The target was a PaaI family thioesterase from a Limisphaerales bacterium, possibly a single domain of the protein. Its site was a face of β-strands bordered by loops.

Target sequence: MKTLPWTRSCFVCGEQNPIGLNLRFWVEDGPDGQQMVSTNVKFKPEHVGFVSWVHGGLIATVLDETMFWSAAVTLKNLVACAQLEVRFFKPILPNVDIQVSAVVQTQYKNRLAIAEATAVAHNGEILAKATGKYIPIPPGQKAKFHTDLVGILPWTL

The starting design was a helical minibinder of 93 residues: SRLLDDPERTEELREELRFYVSPEKAERLLDQLRGDAEVRRIVLELLEELERRHPGDTEARMAVHYIAKRAADEGGPPEEIARGLGNVLRSAR

Here is the predicted structure of the unmutated complex.
């Protein structure tokens, strides 16, 4: 298990974002030895959309960043989301431990990764699933990312 | 875990678990389950049924990985592992 870097400002992982989730992501060997990215999230009561349910967009945001890291480690490059599709199966409640995990299902050379992710409650119930398409960012945008980065991207070592 | 009622079924469970988690964690799980042969059998059957019903289902496999890894890392009642895997199987549709 290897912890991925994070940023200062990101809503999901940023250490200096006062309203962010402050999540940390790691790489591990998943089923069949497949490279997998995971994070743990426990939403707060402030994260609700309807009365007592966590806003679906927030779990979608976590699924997206998990797949982003999975795609980035696979392509060995910073990426951007070109397409995100989320299916919701169960309401998500605050104060519930959830693991979100992602793998790359399909890779087209170094130009495109199709990732998939799942959100699983502590009791084993699958709460949501996602797929996404991720493409490398233009070379000129990497410098801005690096100014916000905390830690080292594993493929640059 | 070597004290199992059926050594062949124990080896099948070890190999199935190693598909989802590291060899070290697979052995921890076998140790947690060694005191309950019925739970070991149920766990093996659930893993086999999941792959039979949902061959190649990556999301279901990631959910199994989470349940297995957490059980290996934290411990707990053997039947909690079986319950978690049952929930994965039921929700994998």
């Amino acid at each position: 298990m290897k912890t991925l870097p994070w940023t200062r400002s990101c809503f999901v992982c940023g250490e200096q974002n006062p309203i962010g989730l402050n999540l940390r992501f790691w790489v591990e060997d998943g089923p069949d030895g497949q490279q997998m990215v995971s994070t743990n999230v426990k939403f707060k009561p402030e994260h609700v959309g309807f009365v007592s349910w966590v806003h679906g967009g927030l779990i979608a945001t976590v699924l997206d960043e998990t797949m982003f890291w999975s795609a980035a480690v696979t392509l060995k490059n910073l990426v951007a989301c070109a397409q995100l599709e989320v299916r919701f199966f169960k309401p998500i409640l605050p104060n519930v431990d959830i693991q979100v995990s992602a793998v790359v299902q399909t890779q087209y050379k170094n130009r495109l990764a199709i990732a998939e992710a799942t959100a699983v409650a502590h009791n084993g119930e699958i709460l949501a699933k996602a797929t996404g398409k991720y493409i490398p960012i233009p070379p000129g945008q990497k410098a801005k990312f690096h100014t916000d980065l905390v830690g080292i991207l594993p493929w640059t070592l | 875990s070597r004290l199992l009622d059926d050594p062949e079924r124990t080896e099948e469970l070890r190999e199935e678990l190693r598909f989802y988690v590291s060899p070290e964690k697979a052995e921890r799980l076998l140790d947690q389950l060694r005191g309950d042969a019925e739970v070991r059998r149920i766990v093996l059957e659930l893993l086999e049924e999941l792959e039979r019903r949902h061959p190649g289902d990556t999301e279901a496999r990631m959910a199994v990985h989470y349940i297995a890894k957490r059980a290996a890392d934290e411990g707990g009642p053997p039947e909690e592992i079986a319950r978690g895997l049952g929930n994965v199987l039921r929700s994998a549709r």

The binder's fourth helix lay across the target's strands, while its first helix met the target's P31 and D32 and its fifth ran along the target's N123 to I126. None of these binders was made or assayed, and all structures and binding effects are predictions. Each step mutated the parent sequence, meaning the best binder up to that point.

## Step 1: positions 5 and 19

In D5->S + F19->R, the binder's D5 had no steady contact, whereas F19 rested on the target's P31 and D32 and formed a backbone hydrogen bond with D32. The variant was predicted to engage the target more tightly than the starting design, and became the parent sequence.

S5 made no steady contact either. R19 kept only the backbone bond, and the binder's Y20 eased off P31, but its R61 gained a salt bridge to D32. More positive charge near this acidic turn may have helped, although neither mutation was tried alone.

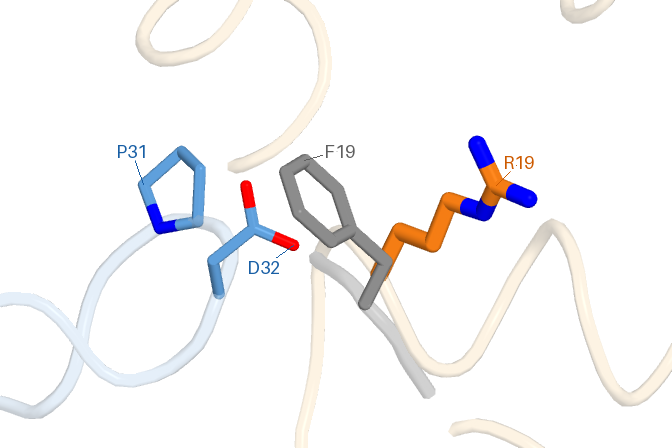
F19->R beside target P31 and D32, with the old side chain gray, the new one orange and target residues blue. Dashes in these pictures mark polar contacts in a single prediction; the text follows the consensus of the predictions, so the two can differ.

## Step 2: positions 20 and 93

Y20->L + R93->N replaced two peripheral residues: Y20 grazed the target's G30 and P31, and R93 its K129. This binder underperformed the parent sequence in predicted binding and was dropped.

L20 brushed only P31, and N93 the target's F89. The binder's E59 even gained a salt bridge to K129, so the contacts offered no clear explanation.

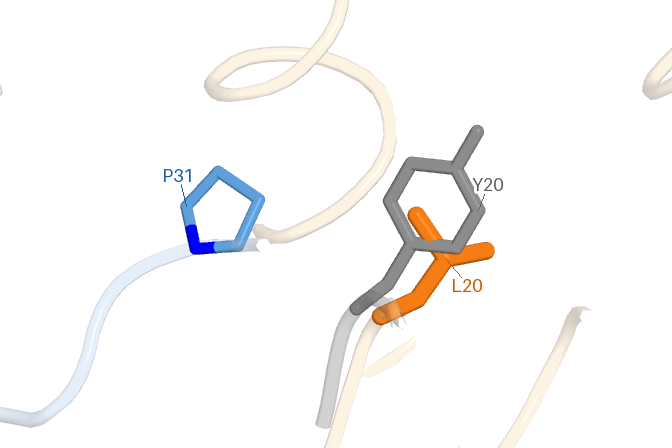
Y20->L beside target P31.

## Step 3: positions 63 and 66

A63->S + Y66->L altered the middle of the fourth helix, where A63 sat against the target's V120 and I126, and Y66 against its Q99, V120 and H122. With these mutations, predicted binding was greatly reduced, and the parent sequence stayed.

The complex could not be modelled reliably. Serine may have been too polar for the hydrophobic patch, or leucine a poor substitute for a broad aromatic ring.

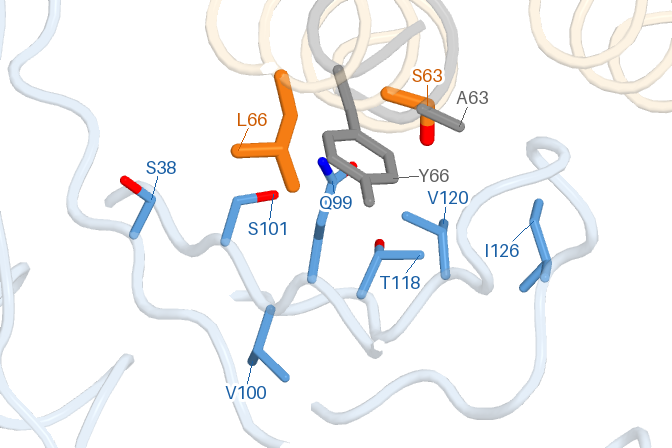
A63->S + Y66->L with target Q99, V120 and I126.

## Step 4: positions 19 and 58

R19->F + T58->S restored the original phenylalanine and trimmed a methyl group. R19 had bonded to the backbone of the target's D32, and T58 had leaned on its E116. The variant was expected to associate far less readily than the parent sequence and was discarded.

F19 retained the backbone bond, S58 hydrogen-bonded to E116, and the binder's V88 gained a backbone bond to the target's G124. These contacts did not explain the decline, though losing arginine's charge may have contributed.

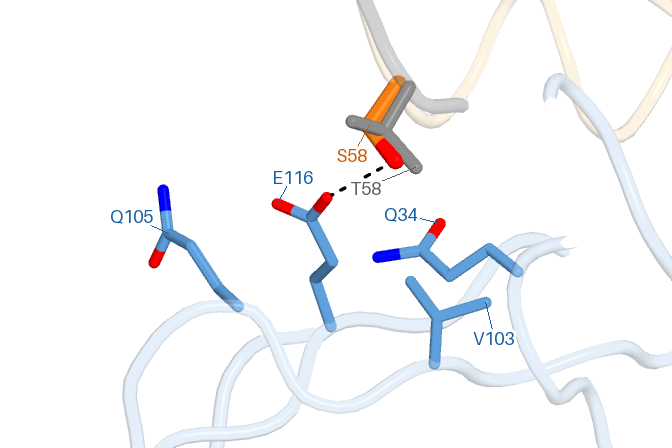
T58->S with target V103, Q105 and E116.

## Step 5: positions 19 and 61

R19->Y + R61->L removed both arginines near the target's D32. R19 had supplied the backbone bond, while R61 had supplied the salt bridge and touched P31. The pair sharply weakened predicted binding and was not kept.

No dependable binding mode emerged. Neither replacement could pair with a carboxylate, which plausibly cost the binder its hold on this turn.

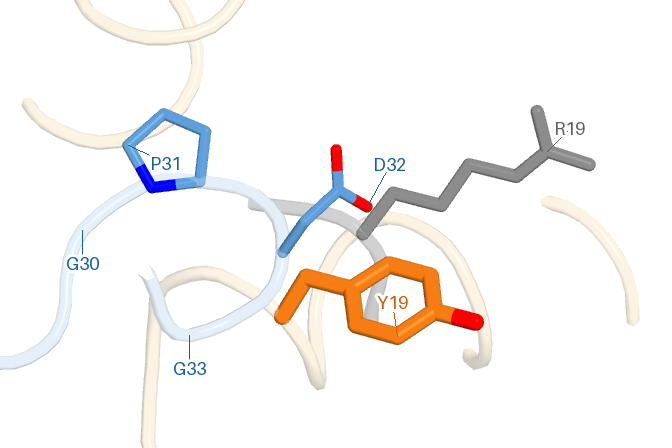
R19->Y laid onto the parent's pose, near target G30, P31 and D32.

## Step 6: positions 66 and 91

Y66->L + S91->Q changed the tyrosine covering the target's Q99, V120 and H122, and a serine that touched its E125 and I126 and hydrogen-bonded to the I126 backbone. This binder was predicted to engage the target far less tightly than the parent sequence, which remained.

Its placement was uncertain. A second setback involving L66 cast suspicion on the loss of the ring, but glutamine might also have been too long for serine's backbone bond.

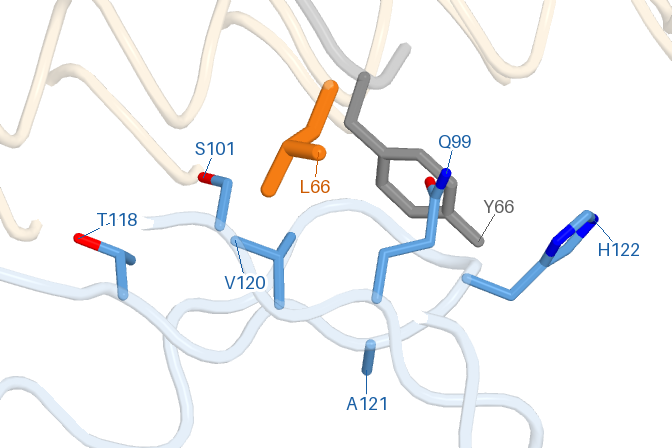
Y66->L with target Q99, V120 and H122.

## Step 7: positions 66 and 70

Y66->K + R70->S replaced two residues that met the target's H122, with R70 hydrogen-bonding to both its side chain and its backbone. The variant fell far short of the parent sequence in computed binding and was set aside.

Again, no reliable complex was obtained. Lysine presumably covered V120 less well than tyrosine, and serine was probably too short to reach H122.

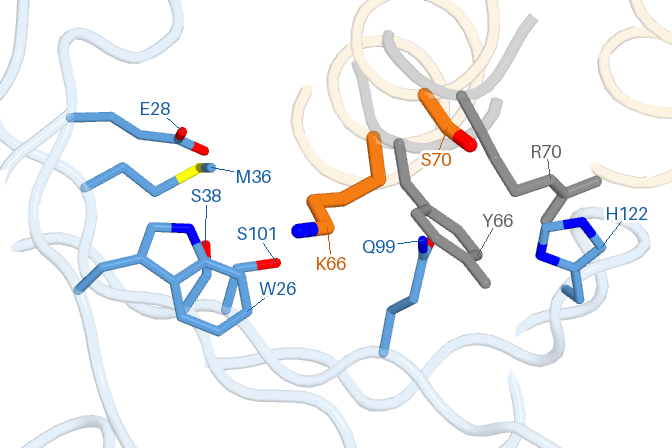
Y66->K + R70->S with target Q99, S101 and H122.

## Step 8: positions 63 and 87

In A63->F + N87->T, the binder's A63 had nestled against the target's V120 and I126, while its N87 had bonded to the N123 backbone and touched G124 and E125. With both changed, binding was expected to drop steeply, so the parent sequence was retained.

The model settled on no clear arrangement. Phenylalanine may have overfilled a space suited to alanine, and threonine may have missed asparagine's hydrogen bond.

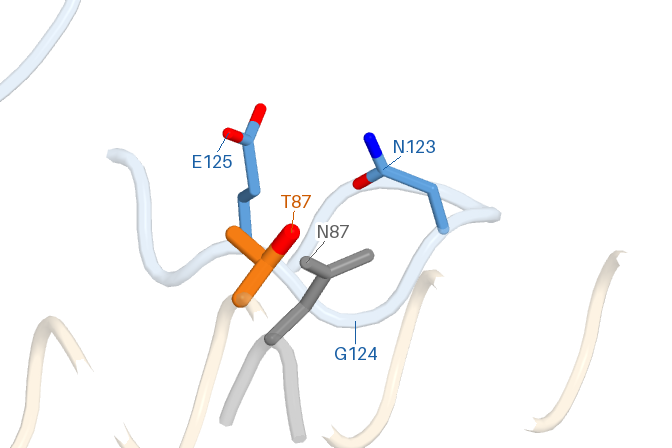
N87->T laid onto the parent's pose, beside target N123, G124 and E125.

## Step 9: positions 59 and 65

E59->A + H65->F replaced a glutamate that touched the target's T118, K129 and like-charged E116, and a histidine lying on its E28, G30, P31 and M36. The variant was predicted to associate more readily than the parent sequence and took its place.

A59 touched T118 and I126, while F65 kept the histidine's partners. A small, neutral residue at 59 plausibly relieved repulsion from E116 without crowding the strands, though the ring exchange could also have contributed.

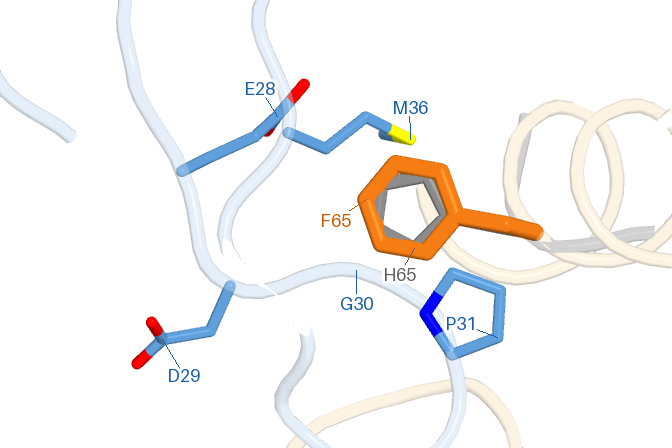
H65->F with target E28, G30, P31 and M36.

## Step 10: positions 59 and 88

A59->I + V88->Y enlarged two binder residues, A59 against the target's T118 and I126, and V88 against its G124. The mutations greatly weakened modelled binding and were abandoned.

The binder could not be positioned with confidence. Either larger side chain might have held the helices away from a closely fitting surface.

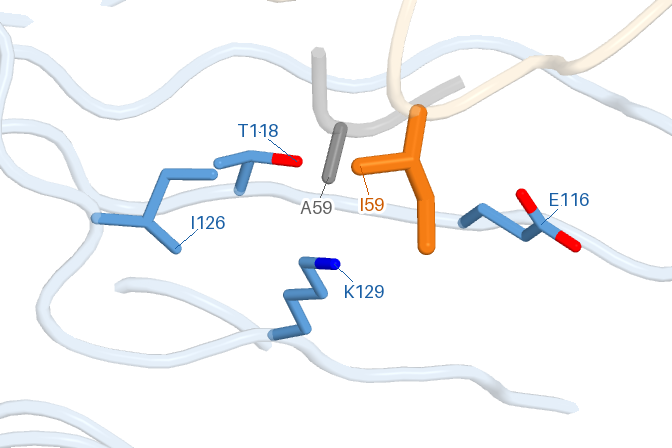
A59->I with target E116, T118, I126 and K129.

## Step 11: positions 19 and 67

R19->E + I67->R reversed the charge of the residue bonded to the target's D32 backbone and replaced an isoleucine resting on its G124. This binder was computed to hold the target far less tightly than the parent sequence and went no further.

Its contacts were too uncertain to assign. E19 may have repelled D32, while R67 may have forced a long, charged group into a snug contact.

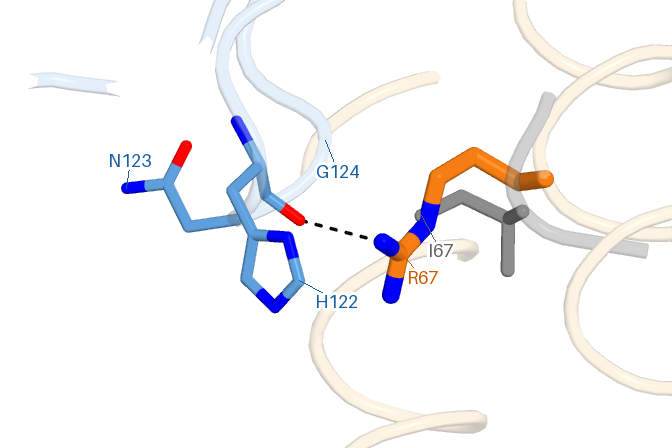
I67->R with target H122, N123 and G124.

## Step 12: positions 65 and 91

F65->H + S91->T restored histidine where F65 had covered the target's E28, G30, P31 and M36, and added a methyl group to the serine bonded to its I126 backbone. The variant outperformed the parent sequence in predicted binding and succeeded it.

Both new residues preserved the old contacts. In addition, the binder's V88 gained a backbone bond to G124, and its R90 formed a salt bridge with E125, despite approaching the target's like-charged K90. Threonine may have seated the fifth helix better, but its share could not be separated from histidine's.

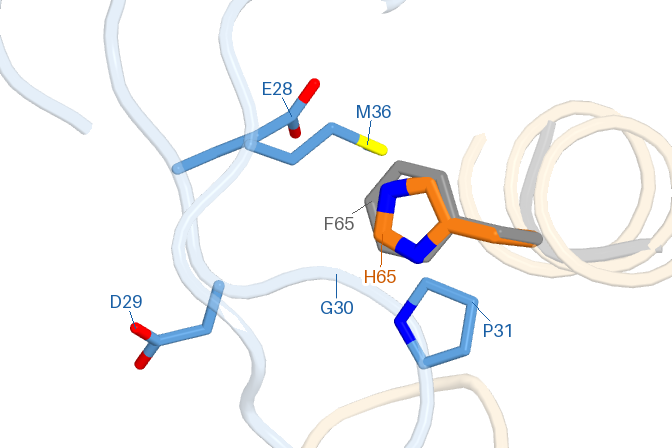
F65->H with target E28, G30, P31 and M36.

## Step 13: positions 58 and 61

T58->Y + R61->M replaced a threonine that hydrogen-bonded to the target's Q105 and touched E116, and the arginine that met its P31 and D32. With these mutations, expected binding was much reduced, leaving the parent sequence in place.

No trustworthy pose resulted. Methionine could not form the D32 salt bridge, and tyrosine may have fitted the threonine's niche poorly.

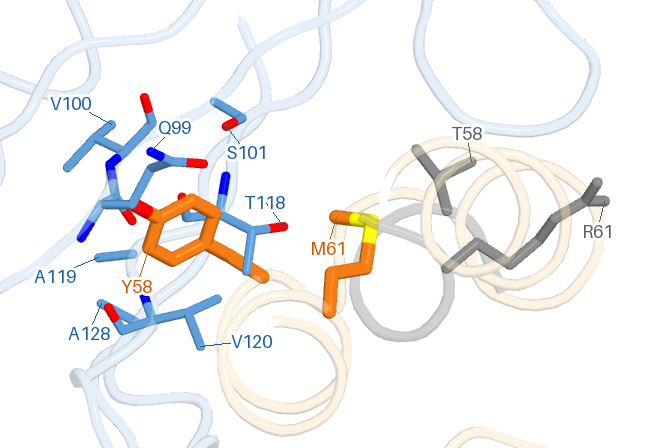
T58->Y + R61->M laid onto the parent's pose, with target S101, T118 and V120.

## Step 14: positions 58 and 59

T58->V + A59->K removed the hydroxyl from the residue bonded to the target's Q105 and lengthened the alanine touching its T118. The variant was predicted to associate far less readily than the parent sequence and was not adopted.

V58 touched V103 and E116 but lost the Q105 bond. K59 gained a salt bridge to E116 and a hydrogen bond to T131, yet also lay against the target's positive K129. Lysine's bulk and charge, or the missing hydroxyl, may have outweighed the added contacts.

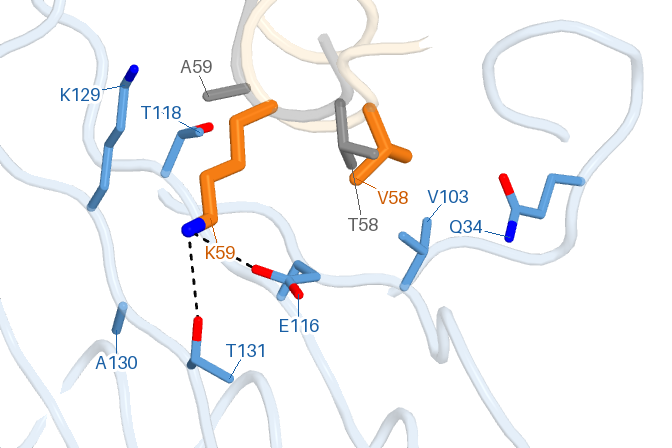
T58->V + A59->K with target V103, E116, K129 and T131.

## Step 15: positions 19 and 70

R19->L + R70->F exchanged two arginines, one bonded to the target's D32 backbone and the other to its H122, for hydrophobic residues. The pair severely weakened predicted binding and was not carried forward.

L19 kept the backbone bond. F70 still touched H122 but made neither hydrogen bond, and the binder's T91 lost its packing against I126. Nonpolar contact apparently could not replace what the arginines provided.

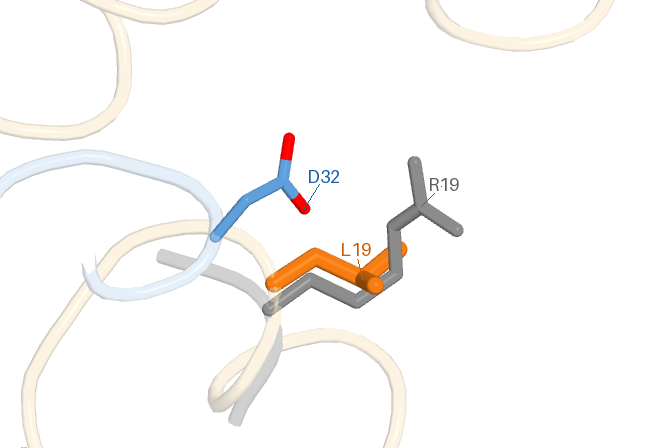
R19->L beside target D32.

## The resulting binder

The best design came from step 12 and carried D5->S + F19->R + E59->A + S91->T. It had a confidently modelled interface and was predicted to bind far better than the starting design.

Final sequence: SRLLSDPERTEELREELRRYVSPEKAERLLDQLRGDAEVRRIVLELLEELERRHPGDTAARMAVHYIAKRAADEGGPPEEIARGLGNVLRTAR

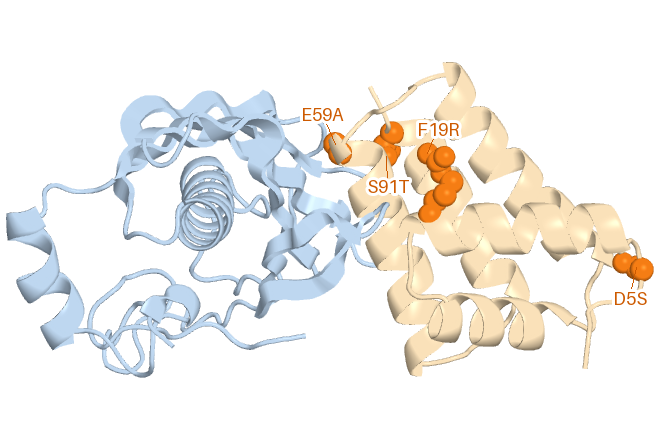
The final complex, with the target pale blue, the binder pale orange and side chains that differ from the start as orange spheres.

Because mutations came in pairs, the preferences at individual positions remained inferences. At the center, the predictions favored a close, largely hydrophobic fit: small alanines at binder positions 59 and 63, the aromatic Y66 over the target's V120, and I67 and V88 against its G124. The binder's M62, never varied, rested on the target's M36 and neighboring strands, and either histidine or phenylalanine served at binder position 65.

Around this core, they favored binder arginines at 19 and 61 near the target's D32 and at 70 for hydrogen bonds to H122. Short polar side chains suited the other anchors, with the binder's T58 meeting Q105, and its N87 and T91 meeting the backbone of the target's N123 and I126. The changes to avoid were added bulk at 59, 63 or 88, loss of the ring at 66, removal of those arginines, and acidic side chains beside the target's D32 or E116.